The target, a DUF2187 domain-containing protein from Bacillus, poses a problem of mixed chemistry. At this site, its strands display aromatic and aliphatic side chains alongside charged ones, with polar loop and helix residues nearby. An antibody has to cover the nonpolar patches while offering partners to the polar groups it shields from water.

Target sequence: MLDDVVQFCYRKNPSIVLTGYVVSVLENTVIVDISNMQHSLDKDIAIRQVVRHGKYTKVSNEKMKQEEQMCTFSM

Starting antibody Fv: VH: QVQLQQSGPRLVRPSQTLSLTCAISGDSITDVVSGWSWIRQSPSRGLEWLGRTHYILSWYNYYAVSVKSRITVNPDTSRNQFTLQLNSVTPEDTALYYCARWSFRTSAGRDFDYWGQGTLVTVSS VL: QSALTQPASVSGSPGQSITISCTGTSSNIGYSDYVSWYQQHPDKAPKVLLYDVSKRASGVSSRFSGSKSGNTASLTISGLQAEDQADYHCSSLASNGEWVFGGGTKLTVL

A model of the two together, with the target as the first chain:
Amino acid sequence: MLDDVVQFCYRKNPSIVLTGYVVSVLENTVIVDISNMQHSLDKDIAIRQVVRHGKYTKVSNEKMKQEEQMCTFSM
Amino acid sequence: QVQLQQSGPRLVRPSQTLSLTCAISGDSITDVVSGWSWIRQSPSRGLEWLGRTHYILSWYNYYAVSVKSRITVNPDTSRNQFTLQLNSVTPEDTALYYCARWSFRTSAGRDFDYWGQGTLVTVSS
Amino acid sequence: QSALTQPASVSGSPGQSITISCTGTSSNIGYSDYVSWYQQHPDKAPKVLLYDVSKRASGVSSRFSGSKSGNTASLTISGLQAEDQADYHCSSLASNGEWVFGGGTKLTVL
């Protein structure tokens, strides 16, 4: 939840997996801050991302592999 | 509770490498909601962020453009500490050097919530 | 020199209010709400007062408040007290991922 590290697919290009910190939990979404990746991101990618519940996974070694597969499936 | 304790030489000759150590207590250097930074302060430049190291499943480093060709920030997980190495120093690198924790916690924003005591480093012949 | 511009000094009397400005650009103060204020007493490390423009760090008095309009952030200290005499620094997360700081403001309480 708040302050969790999560991974999710970038909506405009699902081949890009983003990693960031949950900064807000809303009824149907979370807001994720990805400023930790800012130096490696295209300038067009906003540092705050809105992600629907069920479209992100809490970070672990096992879950990182599953999230890559999840991005493939959500295409 | 969280404390950052600095150590290292206070006098460095021009062209040599400045090296400082920051020991962490009350937090883990691999805590995913913590980044570990170096910031310096001088009368002419004020506070100046230099770079950070940060652990999310692996180590990520990011350095200020002004020093990125000369700087390395290294974590040491076994000692729960991190170091600054700044190569090829000149008198313009004379400053009060701080280590600081960059927080990724919502309750602390994206800011520096704990600082070391500071180390005044003089670069002089 | 400094990416963010602050007045070099401000002063006030006990009980008064003062405001310290911090002016940047659309690439820093105007880029995001990751704007912080630090208090620094002589011979001490900076201590965070405000984060996210206006949120007080733990233990910080409600006499400290912050705001932002366009490319300018402001720190307001109400009910000045002698212990408020210190240096004050603003900071911002810039669009390139670097933290930038103001040059600092010395507050004198007369």

All structures here are computed, and every outcome is inferred from them rather than measured. HC and LC mark the antibody's heavy and light chains, and residues are numbered sequentially along each chain, not by an antibody scheme.

## Design 1: HC Arg105Lys

HC Arg105Lys, in CDR-H3, scores level with the starting design. The arginine only grazes target Asp3, whereas the lysine rests against it. Both are positively charged, which may be why the exchange matters little. The start remains the running best.

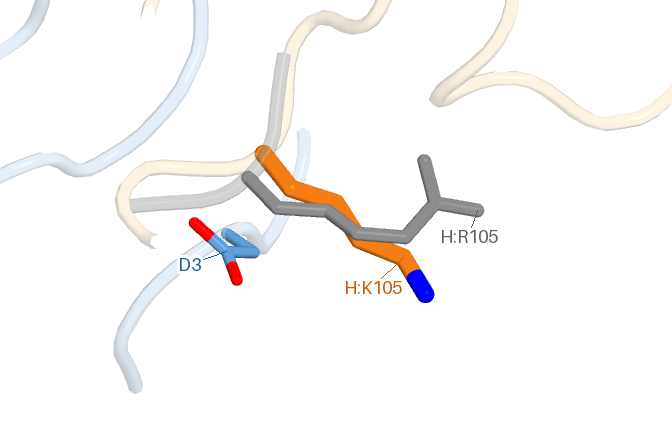
HC Arg105Lys beside target Asp3, with the old side chain gray, the new one orange and the target blue. Dashes in these pictures mark polar contacts in a single prediction; the text goes by what most predictions agree on, which may be fewer bonds.

## Design 2: HC Val32Leu and Val33His

Together, the CDR-H1 mutations HC Val32Leu and Val33His are predicted to strengthen binding. HC Leu32 preserves the packing against target Val5 and the backbone hydrogen bond to target Tyr21. HC His33 still lies against that tyrosine, but also reaches target Asp3 and hydrogen-bonds to its backbone, which a valine side chain cannot do. That bond is a plausible contributor, though neither mutation is tested alone. Both are carried forward.

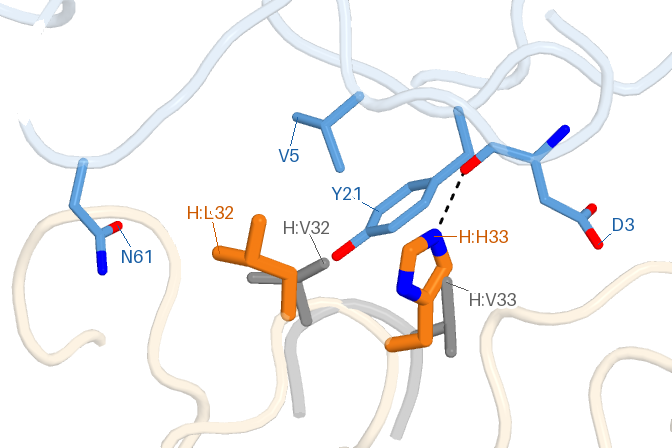
HC Val32Leu and Val33His with target Asp3, Val5 and Tyr21.

## Design 3: HC Ile56Asn and Phe104Tyr

Combining HC Ile56Asn in CDR-H2 with HC Phe104Tyr in CDR-H3 scores below the running best. HC Asn56 trades isoleucine's packing against target Thr19 and Tyr21 for a hydrogen bond to the latter, while HC Tyr104 keeps phenylalanine's contacts with target Tyr21 and Asn36. Lost nonpolar packing may be the cost, but the added hydroxyl could also contribute. Neither is kept.

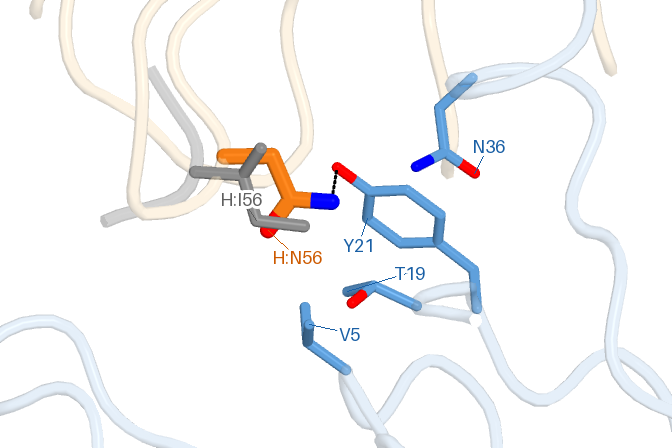
HC Ile56Asn with target Val5, Thr19, Tyr21 and Asn36.

## Design 4: LC Tyr34Asn

LC Tyr34Asn, in CDR-L1, is predicted to be damaging. The tyrosine hydrogen-bonds to target Asp33 and Arg48 and lies against target Asp33 and Ile47. Asparagine, apparently too short to do this work, merely brushes the isoleucine. LC Tyr31 also loses its hydrogen bond to target Gln38. LC Tyr34 stays.

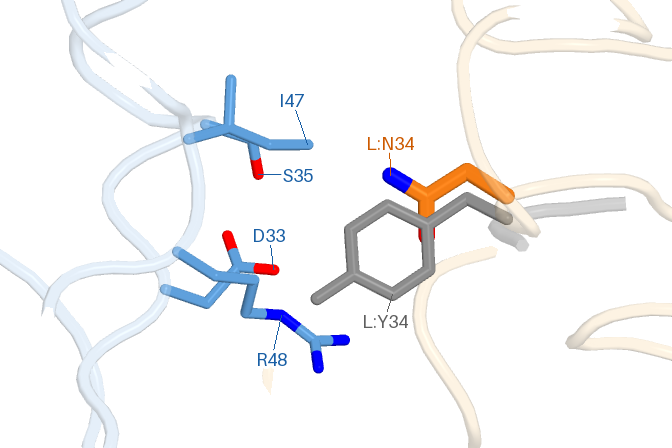
LC Tyr34Asn with target Asp33, Ile47 and Arg48.

## Design 5: HC Tyr60Asp

With HC Tyr60Asp in CDR-H2, the antibody is more likely to bind, by the model. The tyrosine has no stable partner on the target, but aspartate hydrogen-bonds to target His39, in a helix. A carboxylate is a good acceptor for a histidine NH, which probably explains the gain. The mutation joins the running best.

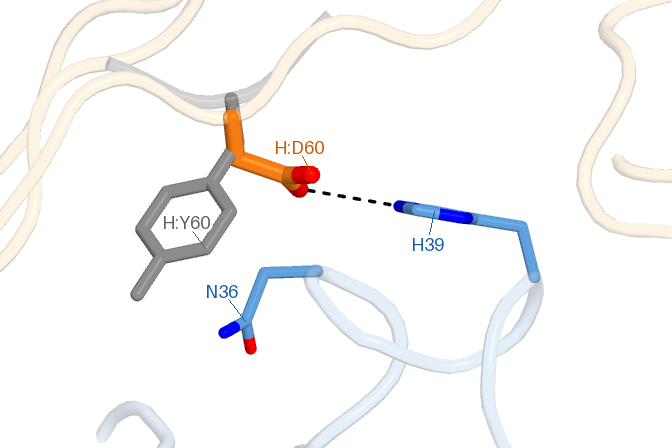
HC Tyr60Asp with target Asn36 and His39.

## Design 6: HC His54Lys and Leu57Val

The CDR-H2 pair HC His54Lys and Leu57Val is predicted to be tolerated. Lysine reproduces histidine's hydrogen bond and packing with target Tyr21. The shorter valine retains target Met64 but loses target Val59, suggesting some latitude in this nonpolar contact. The running best is unchanged.

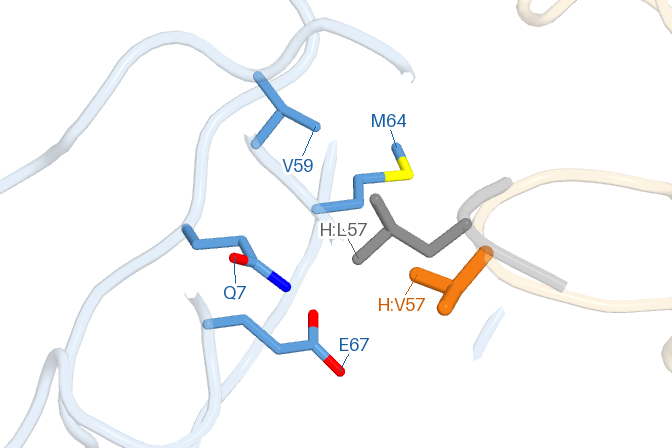
HC Leu57Val with target Val59 and Met64.

## Design 7: HC Asp60Tyr and Thr106Arg

The reversion HC Asp60Tyr, made with HC Thr106Arg in CDR-H3, is predicted to weaken binding. The bond to target His39 disappears, as does the one from HC Arg52 to the backbone of target Asn36. HC Arg106 keeps a backbone hydrogen bond to target Asp3 but lacks threonine's side-chain bond. Given design 5, the reversion alone could account for the decline. Both are dropped.

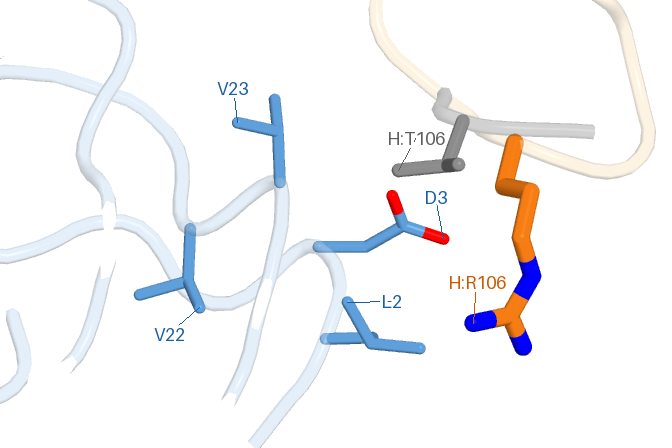
HC Thr106Arg with target Leu2, Asp3 and Val23.

## Design 8: LC Tyr31Ala and Tyr34His

In CDR-L1, LC Tyr31Ala with Tyr34His scores about the same as the running best. Alanine gives up the packing against target Gln38 and Ile47. Histidine loses target Arg48 and Ile47, but still hydrogen-bonds to target Asp33 and adds a bond to target Ser35. The contrast with asparagine in design 4 suggests that reaching the aspartate matters. Neither mutation is adopted.

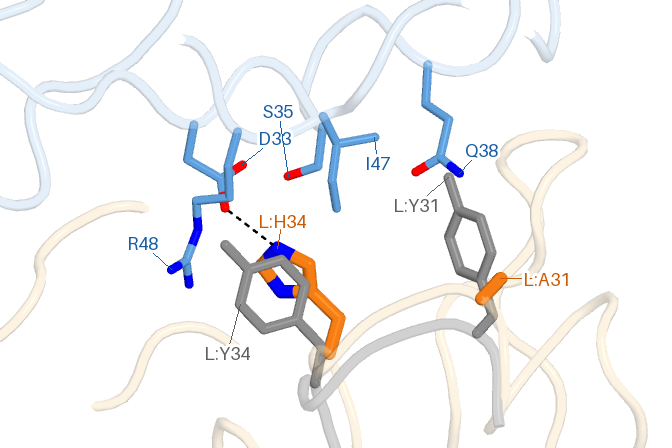
LC Tyr31Ala and Tyr34His with target Asp33, Ser35, Gln38 and Ile47.

## Design 9: HC Thr106Trp and LC Leu93His

HC Thr106Trp, paired with LC Leu93His in CDR-L3, leaves predicted binding essentially unchanged. Tryptophan shifts the packing from target Leu2 to Val23 and holds target Asp3 through the backbone bond alone. Histidine settles against target Ser35, which leucine only skims. Threonine's hydroxyl thus looks dispensable, unless the new contacts compensate for it. The running best stands.

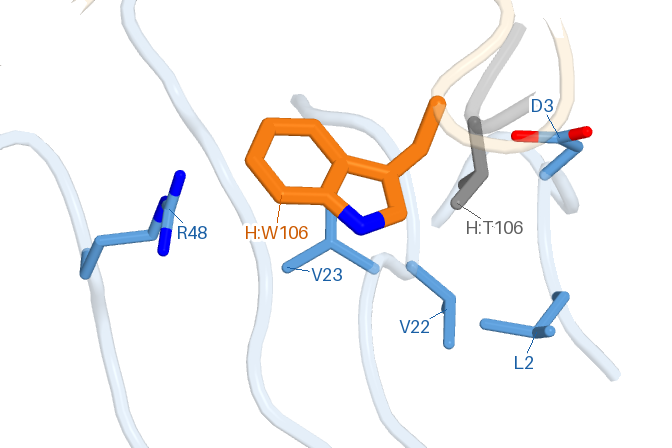
HC Thr106Trp with target Leu2, Asp3 and Val23.

## Design 10: LC Gly97Lys

LC Gly97Lys, in CDR-L3, makes binding less likely, by the model. Lysine reaches target His39, but LC Ala94 and Ser95 lose their backbone hydrogen bonds to target Gln38. Glycine, small and flexible, may permit the loop shape those bonds need, and it is retained.

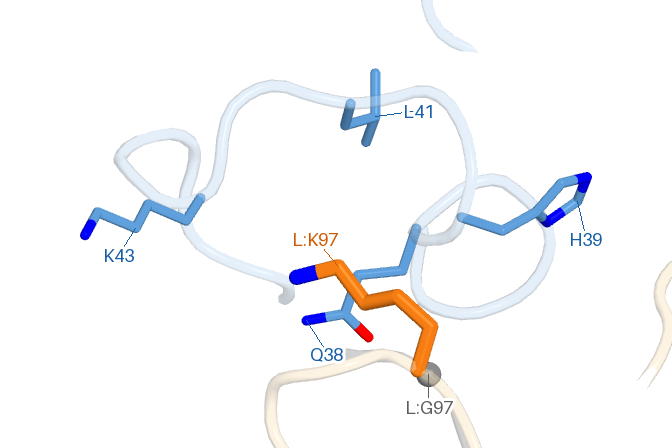
LC Gly97Lys with target Gln38 and His39.

## Design 11: HC Arg110Leu and LC Tyr34Trp

A design carrying HC Arg110Leu in CDR-H3 and LC Tyr34Trp scores below the running best. Leucine cannot replace arginine's salt bridge to target Asp33. Tryptophan still hydrogen-bonds to that aspartate, but not to target Arg48. These polar losses seem to outweigh added packing elsewhere, though each mutation's share is unknown. Both are set aside.

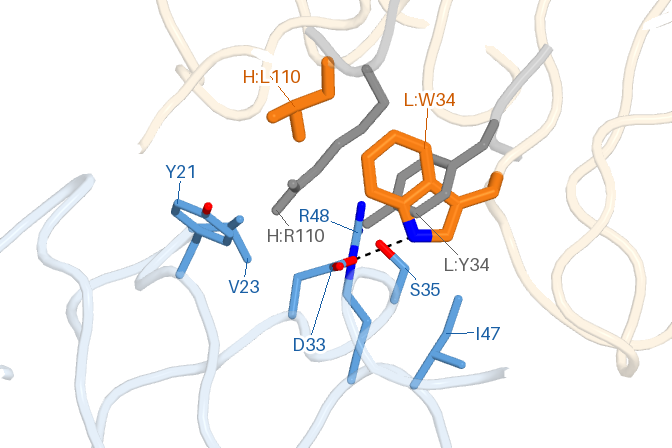
HC Arg110Leu and LC Tyr34Trp with target Val23, Asp33, Ile47 and Arg48.

## Design 12: HC Asp111Ser

HC Asp111Ser, in CDR-H3, is predicted to be neutral. Neither side chain engages the target consistently, so this charge appears to contribute little to recognition. The mutation is not carried forward.

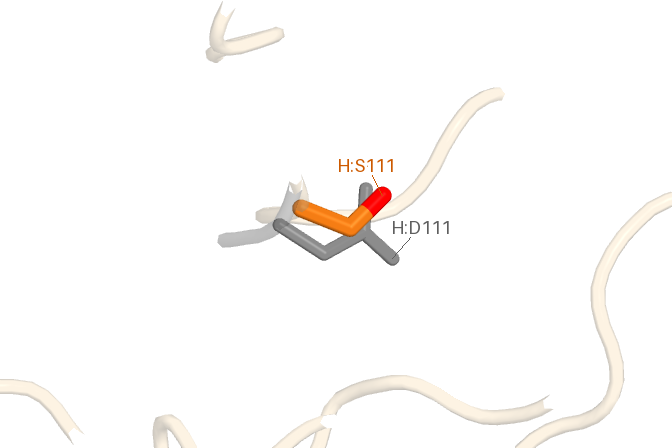
HC Asp111Ser, with no target residue near enough to draw.

## Design 13: HC Arg52Leu and LC Tyr34Asp

Pairing HC Arg52Leu in CDR-H2 with LC Tyr34Asp is predicted to be damaging. Leucine forfeits the hydrogen bond to the backbone of target Asn36. LC Asp34 loses the tyrosine's contacts and puts a negative charge beside target Asp33. Repulsion and lost bonds may both contribute, and the pair is discarded.

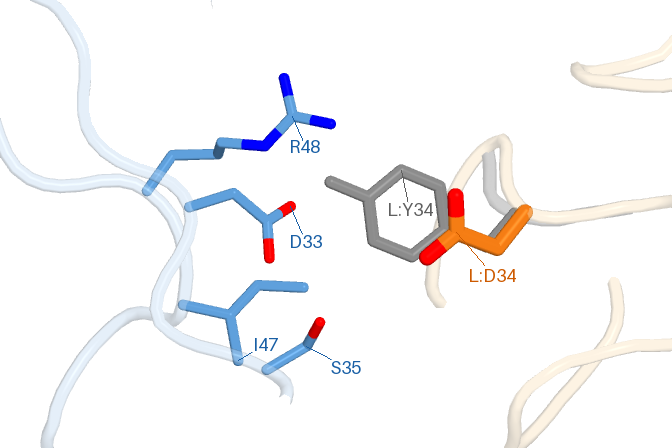
LC Tyr34Asp with target Asp33, Ile47 and Arg48.

## Design 14: HC Ile56Pro and Arg110Glu

With HC Ile56Pro and Arg110Glu, the antibody scores far below the running best. Proline hardly reaches target Val5, Thr19 and Tyr21, which isoleucine covers, and it may also reshape CDR-H2. Glutamate replaces the salt bridge to target Asp33 with a like-charge pairing. Disrupting both regions at once could explain the large drop. Neither is kept.

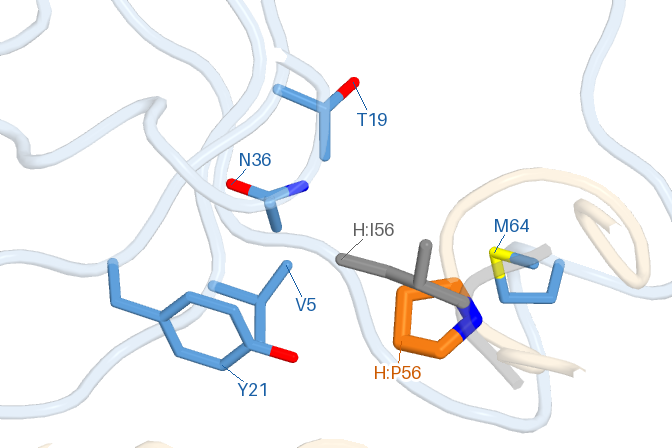
HC Ile56Pro with target Val5, Thr19 and Tyr21.

## Design 15: LC Gly97Tyr

LC Gly97Tyr is predicted to weaken binding. Tyrosine lies against target Gln38, Leu41 and Ile47 and makes its own backbone hydrogen bond to the glutamine. Yet LC Ala94 and Ser95 again lose theirs, and HC Asp60 loses its bond to target His39. As with lysine, the new contacts seem not to repay the displaced ones, so glycine stays.

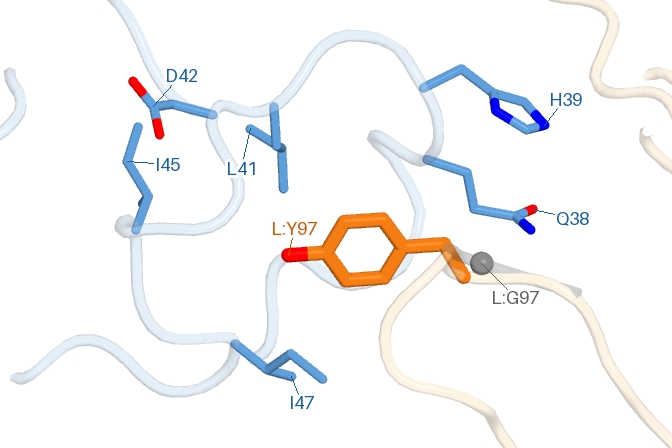
LC Gly97Tyr with target Gln38, His39, Leu41 and Ile47.

## Design 16: HC Trp102Leu

HC Trp102Leu, in CDR-H3, is predicted to be advantageous. Neither residue makes a lasting target contact, so direct interactions do not explain the result. HC Thr106 gains packing against target Asp3 and Val23, hinting that the smaller side chain lets the loop settle differently. The mutation is kept.

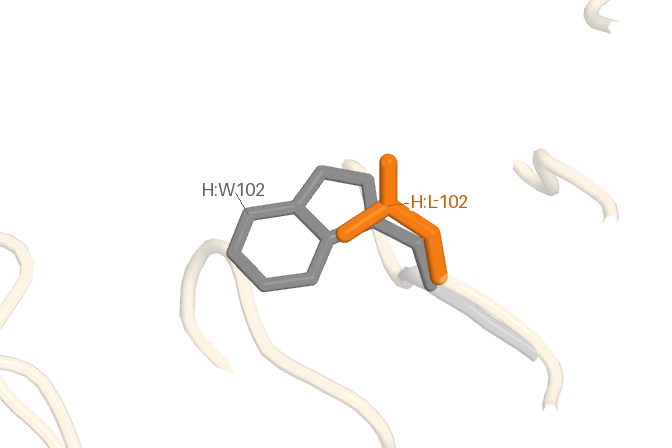
HC Trp102Leu, with no target residue near enough to draw.

## The resulting antibody

Design 16 is the overall best, carrying HC Val32Leu, Val33His, Tyr60Asp and Trp102Leu. It scores far above the start, and its interface is predicted with confidence.

Final sequence: VH: QVQLQQSGPRLVRPSQTLSLTCAISGDSITDLHSGWSWIRQSPSRGLEWLGRTHYILSWDNYYAVSVKSRITVNPDTSRNQFTLQLNSVTPEDTALYYCARLSFRTSAGRDFDYWGQGTLVTVSS VL: QSALTQPASVSGSPGQSITISCTGTSSNIGYSDYVSWYQQHPDKAPKVLLYDVSKRASGVSSRFSGSKSGNTASLTISGLQAEDQADYHCSSLASNGEWVFGGGTKLTVL

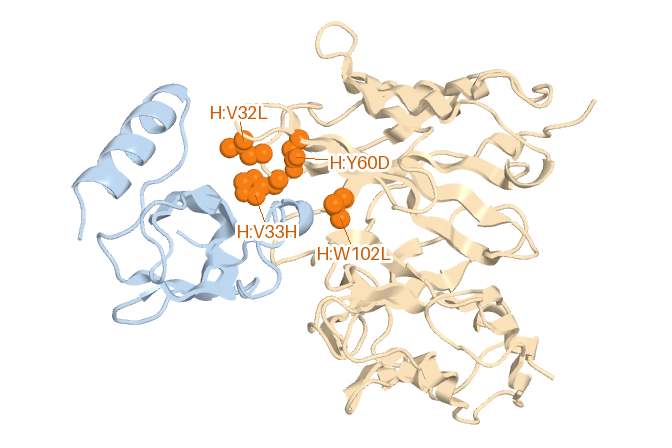
The final complex, with the target pale blue, the antibody pale orange and side chains that differ from the start as orange spheres.

## What this target wants

The predictions favor nonpolar cover around target Val5, Thr19 and Tyr21, supplied here by HC Leu32, Ile56 and Phe104. They also favor well-matched polar partners: HC His33, tested only alongside HC Leu32, for the backbone of target Asp3, and HC Asp60 for target His39. Target Asp33 appears best served by a positive charge at HC 110 and a hydrogen-bonding ring at LC 34, such as tyrosine or perhaps histidine.

Loop shape seems to matter too. Glycine at LC 97 preserves the CDR-L3 backbone bonds to target Gln38, and leucine is favored over tryptophan at HC 102. The predictions argue against acidic residues beside target Asp33, against thinning the packing at HC 56, and against added bulk that displaces existing hydrogen bonds.